The target is a glycosyl transferase family 28 C-terminal domain-containing protein from Sphingomonadaceae, possibly just one domain of it.

Target sequence: MILVTVGTQLPFDRLIRAVDEVAPRLPMPVFAQIGRGRYQPQHCRFAANVPPVEFDDLLRQASLIVGHAGIGSVLMAQKMGKPLLVMPRRIAFGEHRNDHQLATARALEERPGIYVAFDEEALQQRLLDDTPFSLPTNDSPQRVQLQQALEHYFDHGSLGECAEA

The starting design is a helical minibinder: SEEEEDERLIAEVLEIIDEESEDEADILEEFLEVSRVLKRYYSRSVLRTFRSLVRKARSVEDIERAQFRMLMLVLDLGDDVEEEQ

The predicted pose of the binder on its target:
């Protein structure tokens, strides 16, 4: 099954809607934790919040985690050995006060087991692609690159390339 | 107790966030999510390291840096940080 989670404090209807739209075409069922989202999925099981024991059961069952590009999502997927597909929240859609999730997503893009979709179309295309998701590893050959990218973001306030060309 | 330490640390973070009001929900969500994940799925040593970094924070930026520091440590060391202070 696919586990979709956007946390509990901030809505991410753009992500939830994108997944829901393709859910009938996916090879496995979807469960979505929508948090404070207003969009009600039509093709997925969902809940606003999931009690911790039940959430752990969903994590163990998941073949893929889909979520926002938050540090907690990465830590969780890494610990559970699950592939993670993220879409960053964007200031342009009023989803965050800055684009720091975009910086996180770009820095993690090449790490085994982490997949990034920068918009809804890319997210849907990746979900519909038959290419298997690789499992995460503890090997971190790109740690220096990740650290440099994040430090650059904090030192300069943005990546300067929020719009995809 | 850990519950009392968590509540105290959350209160300290909320004070910092209230002083820099523009990012309240974003920063609170990320802090709570990271804290929950580290507490539930990671070792006590990893959680203690995170709490130590956050307790030193004076700003929202310090809290964000603490979270990225934990990400870097976990991606590099996994659960092996139990042997470090």
């Amino acid at each position: 099954m696919i586990l979709v989670t956007v946390g509990t404090q901030l809505p991410f209807d753009r992500l939830i809607r994108a997944v829901d739209e393709v859910a009938p075409r996916l090879p496995m069922p979807v469960f979505a934790q929508i948090g404070r989202g207003r969009y009600q999925p039509q093709h997925c099981r969902f809940a606003a919040n999931v009690p911790p024991v039940e959430f752990d059961d969903l994590l163990r069952q998941a073949s893929l985690i889909v979520g926002h590009a938050g540090i907690g999502s990465v830590l969780m997927a890494q610990k559970m050995g699950k592939p993670l597909l993220v879409m960053p929240r964007r200031i342009a859609f009023g989803e965050h006060r800055n684009d720091h999730q975009l910086a996180t997503a770009r820095a993690l893009e090449e790490r085994p087991g982490i997949y990034v979709a920068f918009d809804e179309e890319a997210l849907q295309q990746r979900l519909l692609d038959d290419t298997p998701f690789s499992l995460p590893t503890n090997d971190s050959p790109q740690r220096v690159q990740l650290q440099q990218a994040l430090e650059h973001y904090f030192d300069h306030g943005s990546l300067g390339e929020c719009a995809e060309a | 107790s850990e519950e009392e330490e968590d509540e105290r640390l959350i209160a300290e973070v909320l004070e910092i966030i209230d002083e820099e009001s523009e990012d309240e929900a974003d920063i609170l969500e990320e802090f709570l999510e990271v804290s929950r994940v580290l507490k539930r799925y990671y070792s006590r040593s990893v959680l203690r390291t995170f709490r130590s970094l956050v307790r030193k924070a004076r700003s929202v930026e310090d809290i964000e840096r603490a979270q990225f520091r934990m990400l870097m440590l976990v991606l590099d060391l996994g659960d092996d940080v139990e042997e470090e202070q």

The site centers on target I71, L75 and M76, flanked by D56 and K79 and by loops carrying L10 and R97. Nothing here has been made or assayed: all structures and outcomes are computed. Each candidate makes several replacements in the parent sequence, the best binder so far.

## Candidate 1

Here is the call for A to R at position 25, E to R at position 29, E to L at position 33 and L to N at position 71: predicted binding is far down. No reliable pose emerges. In the parent, E29 lies against target Q9 and L10, E33 hydrogen-bonds to target H68, and L71 meets target I71, V74 and L75. Reversing a charge and making a hydrophobic contact polar could both hurt.

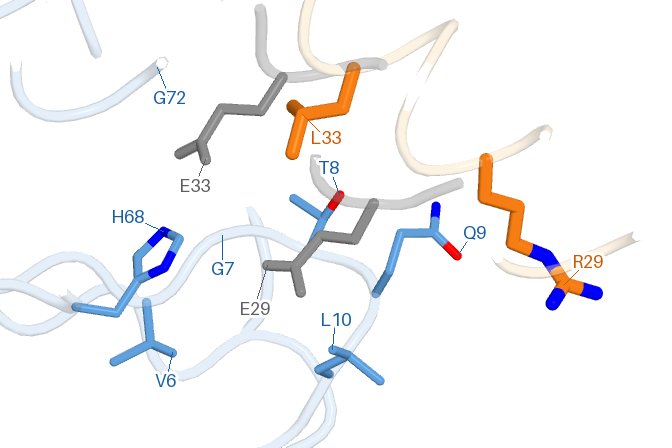
E to R at position 29 and E to L at position 33, overlaid on the parent pose near target Q9, L10 and H68, with old side chains gray, new ones orange and target residues blue. Throughout, dashed lines are the polar contacts of just the one model drawn; the description keeps to bonds found in a majority of the models.

## Candidate 2

Note on E to G at position 22, E to F at position 24, A to T at position 25 and E to D at position 61: predicted binding goes up. Position 22 loses its backbone hydrogen bond to target R97, but F24 now rests on that arginine and D61 grazes it. T25 reaches target L10 better than alanine does. The added packing may explain the gain, and this becomes the parent sequence.

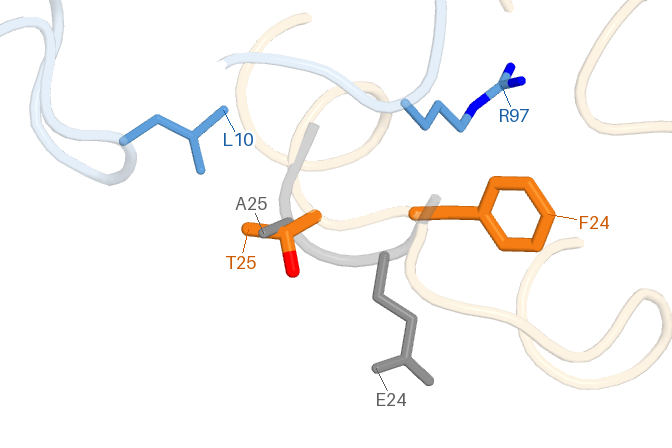
E to F at position 24 and A to T at position 25, with target L10 and R97.

## Candidate 3

With E to Q at position 29, E to D at position 30, V to L at position 37 and Y to S at position 42 in place, predicted binding is much weaker than the parent's. Placement is uncertain. The parent's E29 hydrogen-bonds to the backbone of target T8, Q9 and L10, which neutral glutamine may do less well. Serine also lacks the ring that Y42 lays against target L75 and K79.

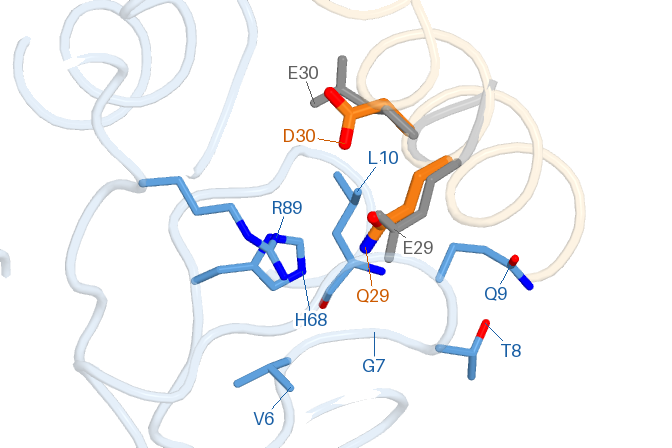
E to Q at position 29 and E to D at position 30, overlaid on the parent pose near target T8, Q9 and L10.

## Candidate 4

Here is the call for F to D at position 24, E to F at position 30, R to M at position 40 and Y to S at position 41: predicted binding is sharply down. There is no dependable pose. The parent grips target D56 through an R40 salt bridge and a Y41 hydrogen bond, while Y41 also covers target L59 and M80. Methionine lacks the charge and serine the reach.

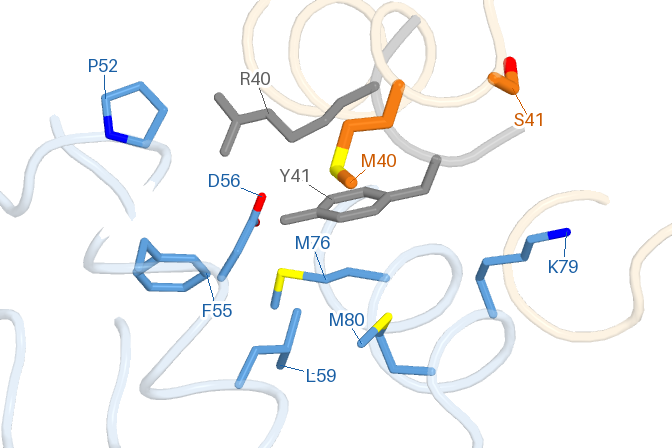
R to M at position 40 and Y to S at position 41, overlaid on the parent pose near target D56, L59 and M80.

## Candidate 5

Note on V to L at position 37, L to A at position 38, D to Y at position 61 and D to G at position 79: predicted binding falls steeply. The binder shifts. L37 keeps valine's partners, target G72, L75 and M76, but A38 no longer reaches target L75, and G79 loses the salt bridge to target K79. Thinner hydrophobic packing may contribute.

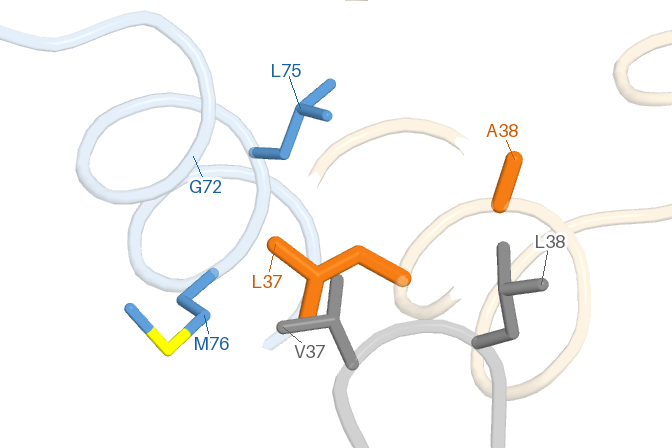
V to L at position 37 and L to A at position 38, with target G72, L75 and M76.

## Candidate 6

With F to N at position 24, T to S at position 25, E to D at position 30 and T to V at position 49 in place, predicted binding about matches the parent's. N24 adds a hydrogen bond to target R97, S25 leaves target L10, and D30 trades target I71 for H96. Gains and losses may cancel in the shifted pose. The parent stays.

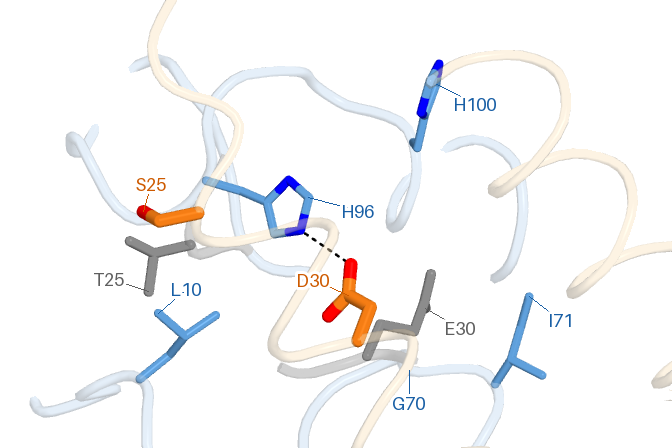
E to D at position 30 and T to S at position 25, with target L10, I71 and H96.

## Candidate 7

Here is the call for E to A at position 19, S to L at position 35, M to F at position 70 and D to E at position 79: predicted binding is up. F70 gains a contact with target L75, a hydrophobic partner suited to its ring. A19 and L35 make no lasting target contact, and position 79 loses its salt bridge. As the binder resettles, its E30, E64 and M72 reach target H100, N98 and A107, respectively. No single replacement can take the credit, and all four enter the parent sequence.

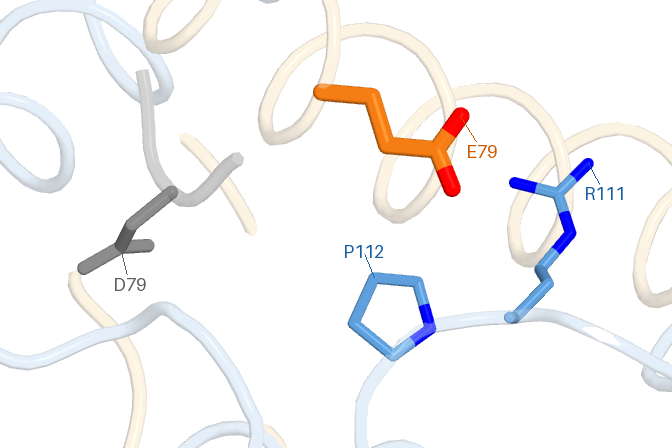
D to E at position 79 near target R111 and P112, with the old binder overlaid on the new pose.

## Candidate 8

Note on R to V at position 40, Y to F at position 42, R to Y at position 69 and L to P at position 73: predicted binding drops heavily. No convincing pose remains. Valine cannot pair with target D56, and phenylalanine lacks the hydroxyl that probably bonds Y42 to the target L75 backbone. Proline may distort the helix where L73 meets target L150 and Y153.

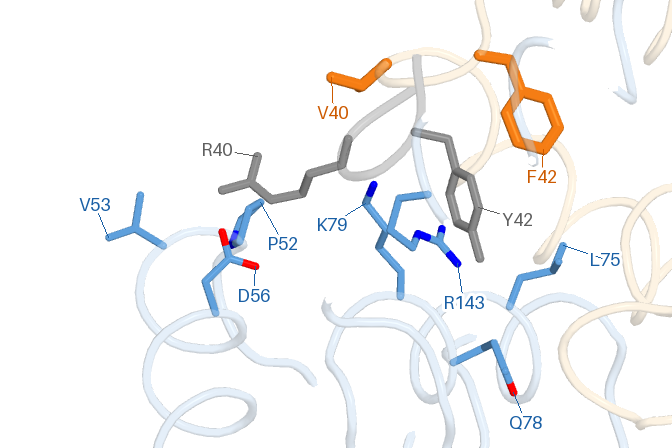
R to V at position 40 and Y to F at position 42, overlaid on the parent pose near target D56, L75 and K79.

## Candidate 9

With E to Y at position 29, R to W at position 69, V to M at position 74 and E to T at position 82 in place, predicted binding is far weaker than the parent's. Y29 still touches target Q9 but loses glutamate's backbone hydrogen bonds, and W69 only brushes target Y153, which arginine hydrogen-bonds. M74 keeps target L75. The missing polar bonds plausibly matter.

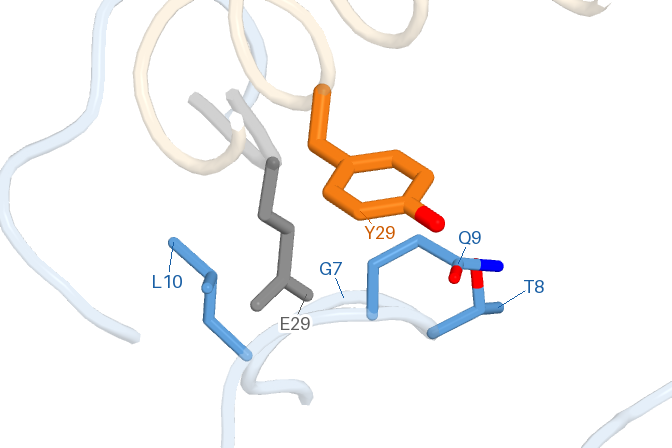
E to Y at position 29, with target T8, Q9 and L10.

## Candidate 10

Here is the call for E to S at position 29, E to Q at position 30, Q to L at position 67 and F to Y at position 68: predicted binding is far down. S29 lets go of the target T8 to L10 loop, Q30 loses hydrogen bonds to target H100 and Q101, and Y68 leaves target A107. Removing both acids may loosen this end of the interface.

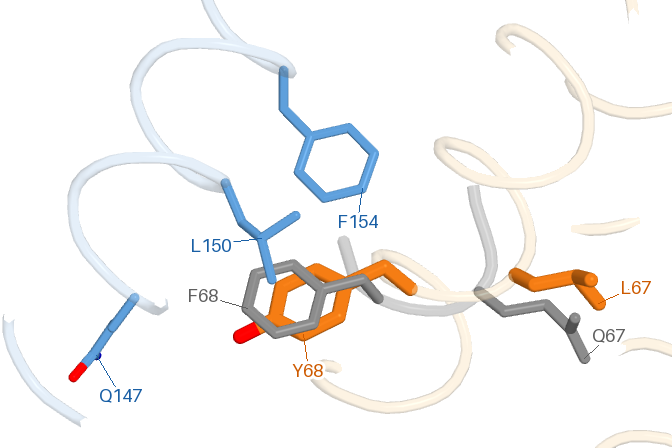
F to Y at position 68 and Q to L at position 67 near target Q147, L150 and F154, with the old binder overlaid on the new pose.

## Candidate 11

Note on D to E at position 26, Y to P at position 42, Q to K at position 67 and F to Y at position 70: predicted binding goes down sharply. The pose is unresolved. The parent's D26 forms a salt bridge and a backbone hydrogen bond with target R97, a fit that a longer acid might spoil. Proline also removes Y42's ring from target L75.

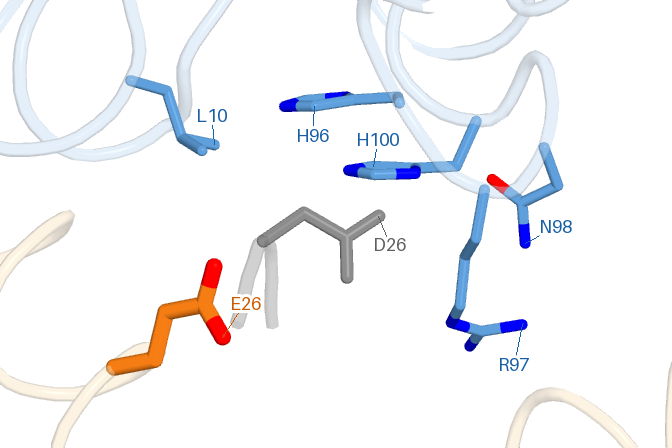
D to E at position 26, overlaid on the parent pose near target H96, R97 and N98.

## Candidate 12

With D to N at position 26, Q to N at position 67, R to F at position 69 and E to L at position 84 in place, predicted binding is weaker than the parent's. N26 hydrogen-bonds to target N98 but gives up R97, as does binder E64. F69 swaps a hydrogen bond to target Y153 for packing there and against target L150. The lost salt bridges may outweigh that packing.

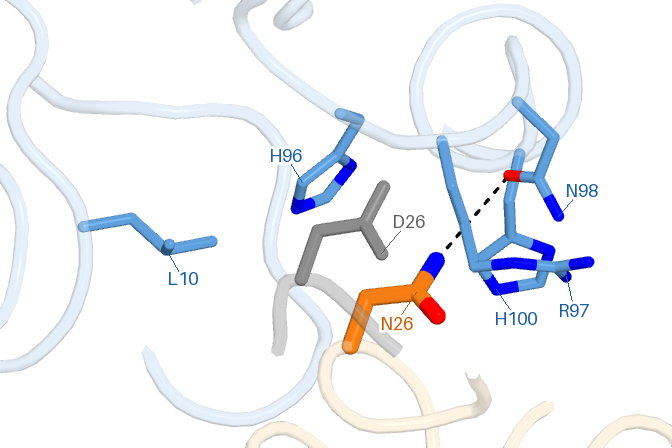
D to N at position 26, with target H96, R97 and N98.

## Candidate 13

Here is the call for D to E at position 23, L to F at position 77, E to L at position 79 and E to G at position 82: predicted binding is flat. F77 keeps target L146 and exchanges A149 for Q142, while L79 only skims target L146 and L150. Binder D26 loses its salt bridge to target R97 without evident net cost. The parent stays.

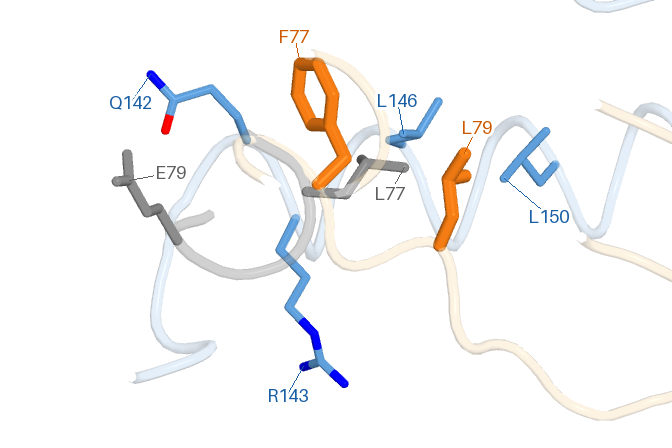
E to L at position 79 and L to F at position 77 near target Q142, L146 and L150, with the old binder overlaid on the new pose.

## Candidate 14

Note on D to Y at position 23, F to H at position 68, L to H at position 75 and Q to S at position 85: predicted binding falls a long way. H68 retains only a glancing contact with target A107. H75 hydrogen-bonds to target Q78 but loses leucine's packing against target R111 and I114, and S85 releases target Q142. Histidine seems too polar for these hydrophobic positions.

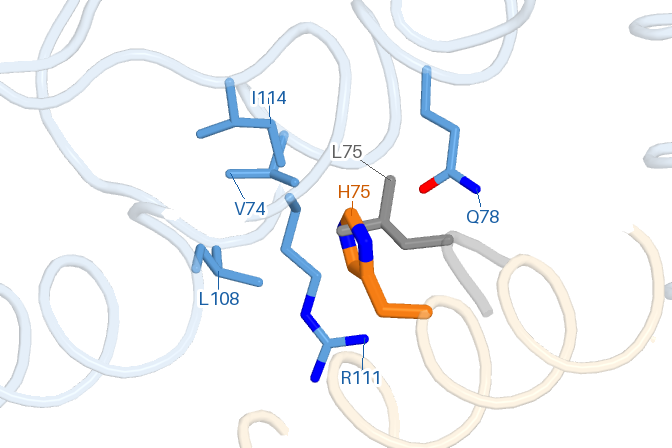
L to H at position 75, with target V74, Q78, R111 and I114.

## Candidate 15

With L to G at position 38, S to G at position 45, L to F at position 53 and Q to M at position 85 in place, predicted binding is weaker than the parent's. Position 53 loses target F154, and position 85 its hydrogen bond to target Q142. The glycines give up only faint contacts but may destabilize their helices.

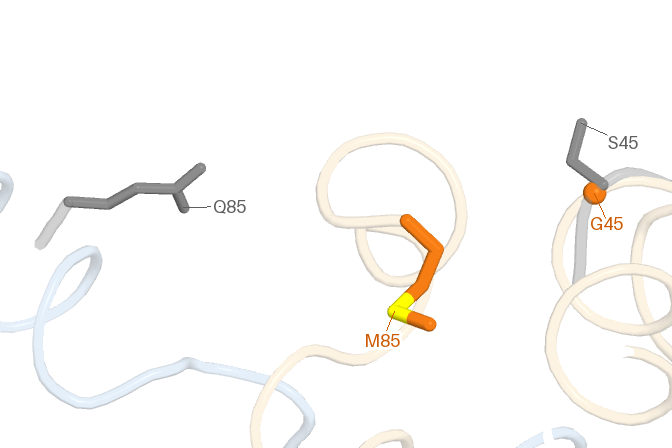
Q to M at position 85 and S to G at position 45, with the old binder overlaid on the new pose and no target residue close enough to draw.

## Candidate 16

Here is the call for I to Y at position 27, V to I at position 37, L to D at position 73 and L to K at position 75: predicted binding is steeply down. Y27 moves from target R97 to H100, and I37 keeps valine's partners. D73 abandons target L150 and Y153, while K75 brings a positive charge near target R111. Lost packing and repulsion are likely contributors.

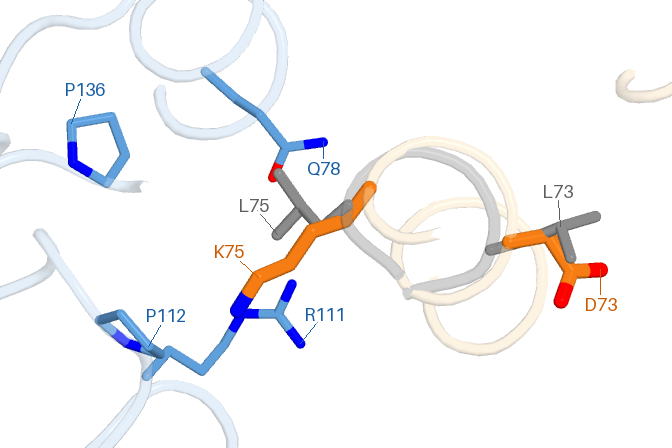
L to K at position 75 and L to D at position 73 near target Q78 and R111, with the old binder overlaid on the new pose.

## What the predictions favor

The best design is candidate 7, which also carries the replacements of candidate 2 and has a confidently modelled interface: SEEEEDERLIAEVLEIIDAESGDFTDILEEFLEVLRVLKRYYSRSVLRTFRSLVRKARSVDDIERAQFRFLMLVLDLGEDVEEEQ

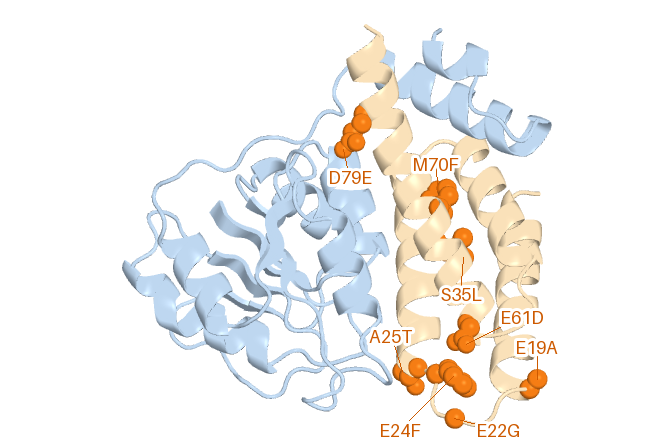
The final complex, with the target pale blue, the binder pale orange and side chains that differ from the start as orange spheres.

Because replacements come in groups, preferences at single positions remain inferences. The predictions favor a hydrophobic center, with binder V34, V37, F70, L71 and V74 around target I71 and L75. Leucines at binder positions 73 and 75 extend it toward target L150 and I114.

Polar anchors surround that center. The favored binder has E29 against the target T8 to L10 backbone, D26, D61 and E64 around target R97, R40 and Y41 on target D56, and Y42 at target L75. Binder position 30 appears to accept either acid, while positions 24 and 79 look more permissive.

The predictions argue against removing the acid at binder position 29, disturbing positions 40 to 42, putting polar or charged side chains at 71, 73 or 75, and placing a positive charge beside target R111.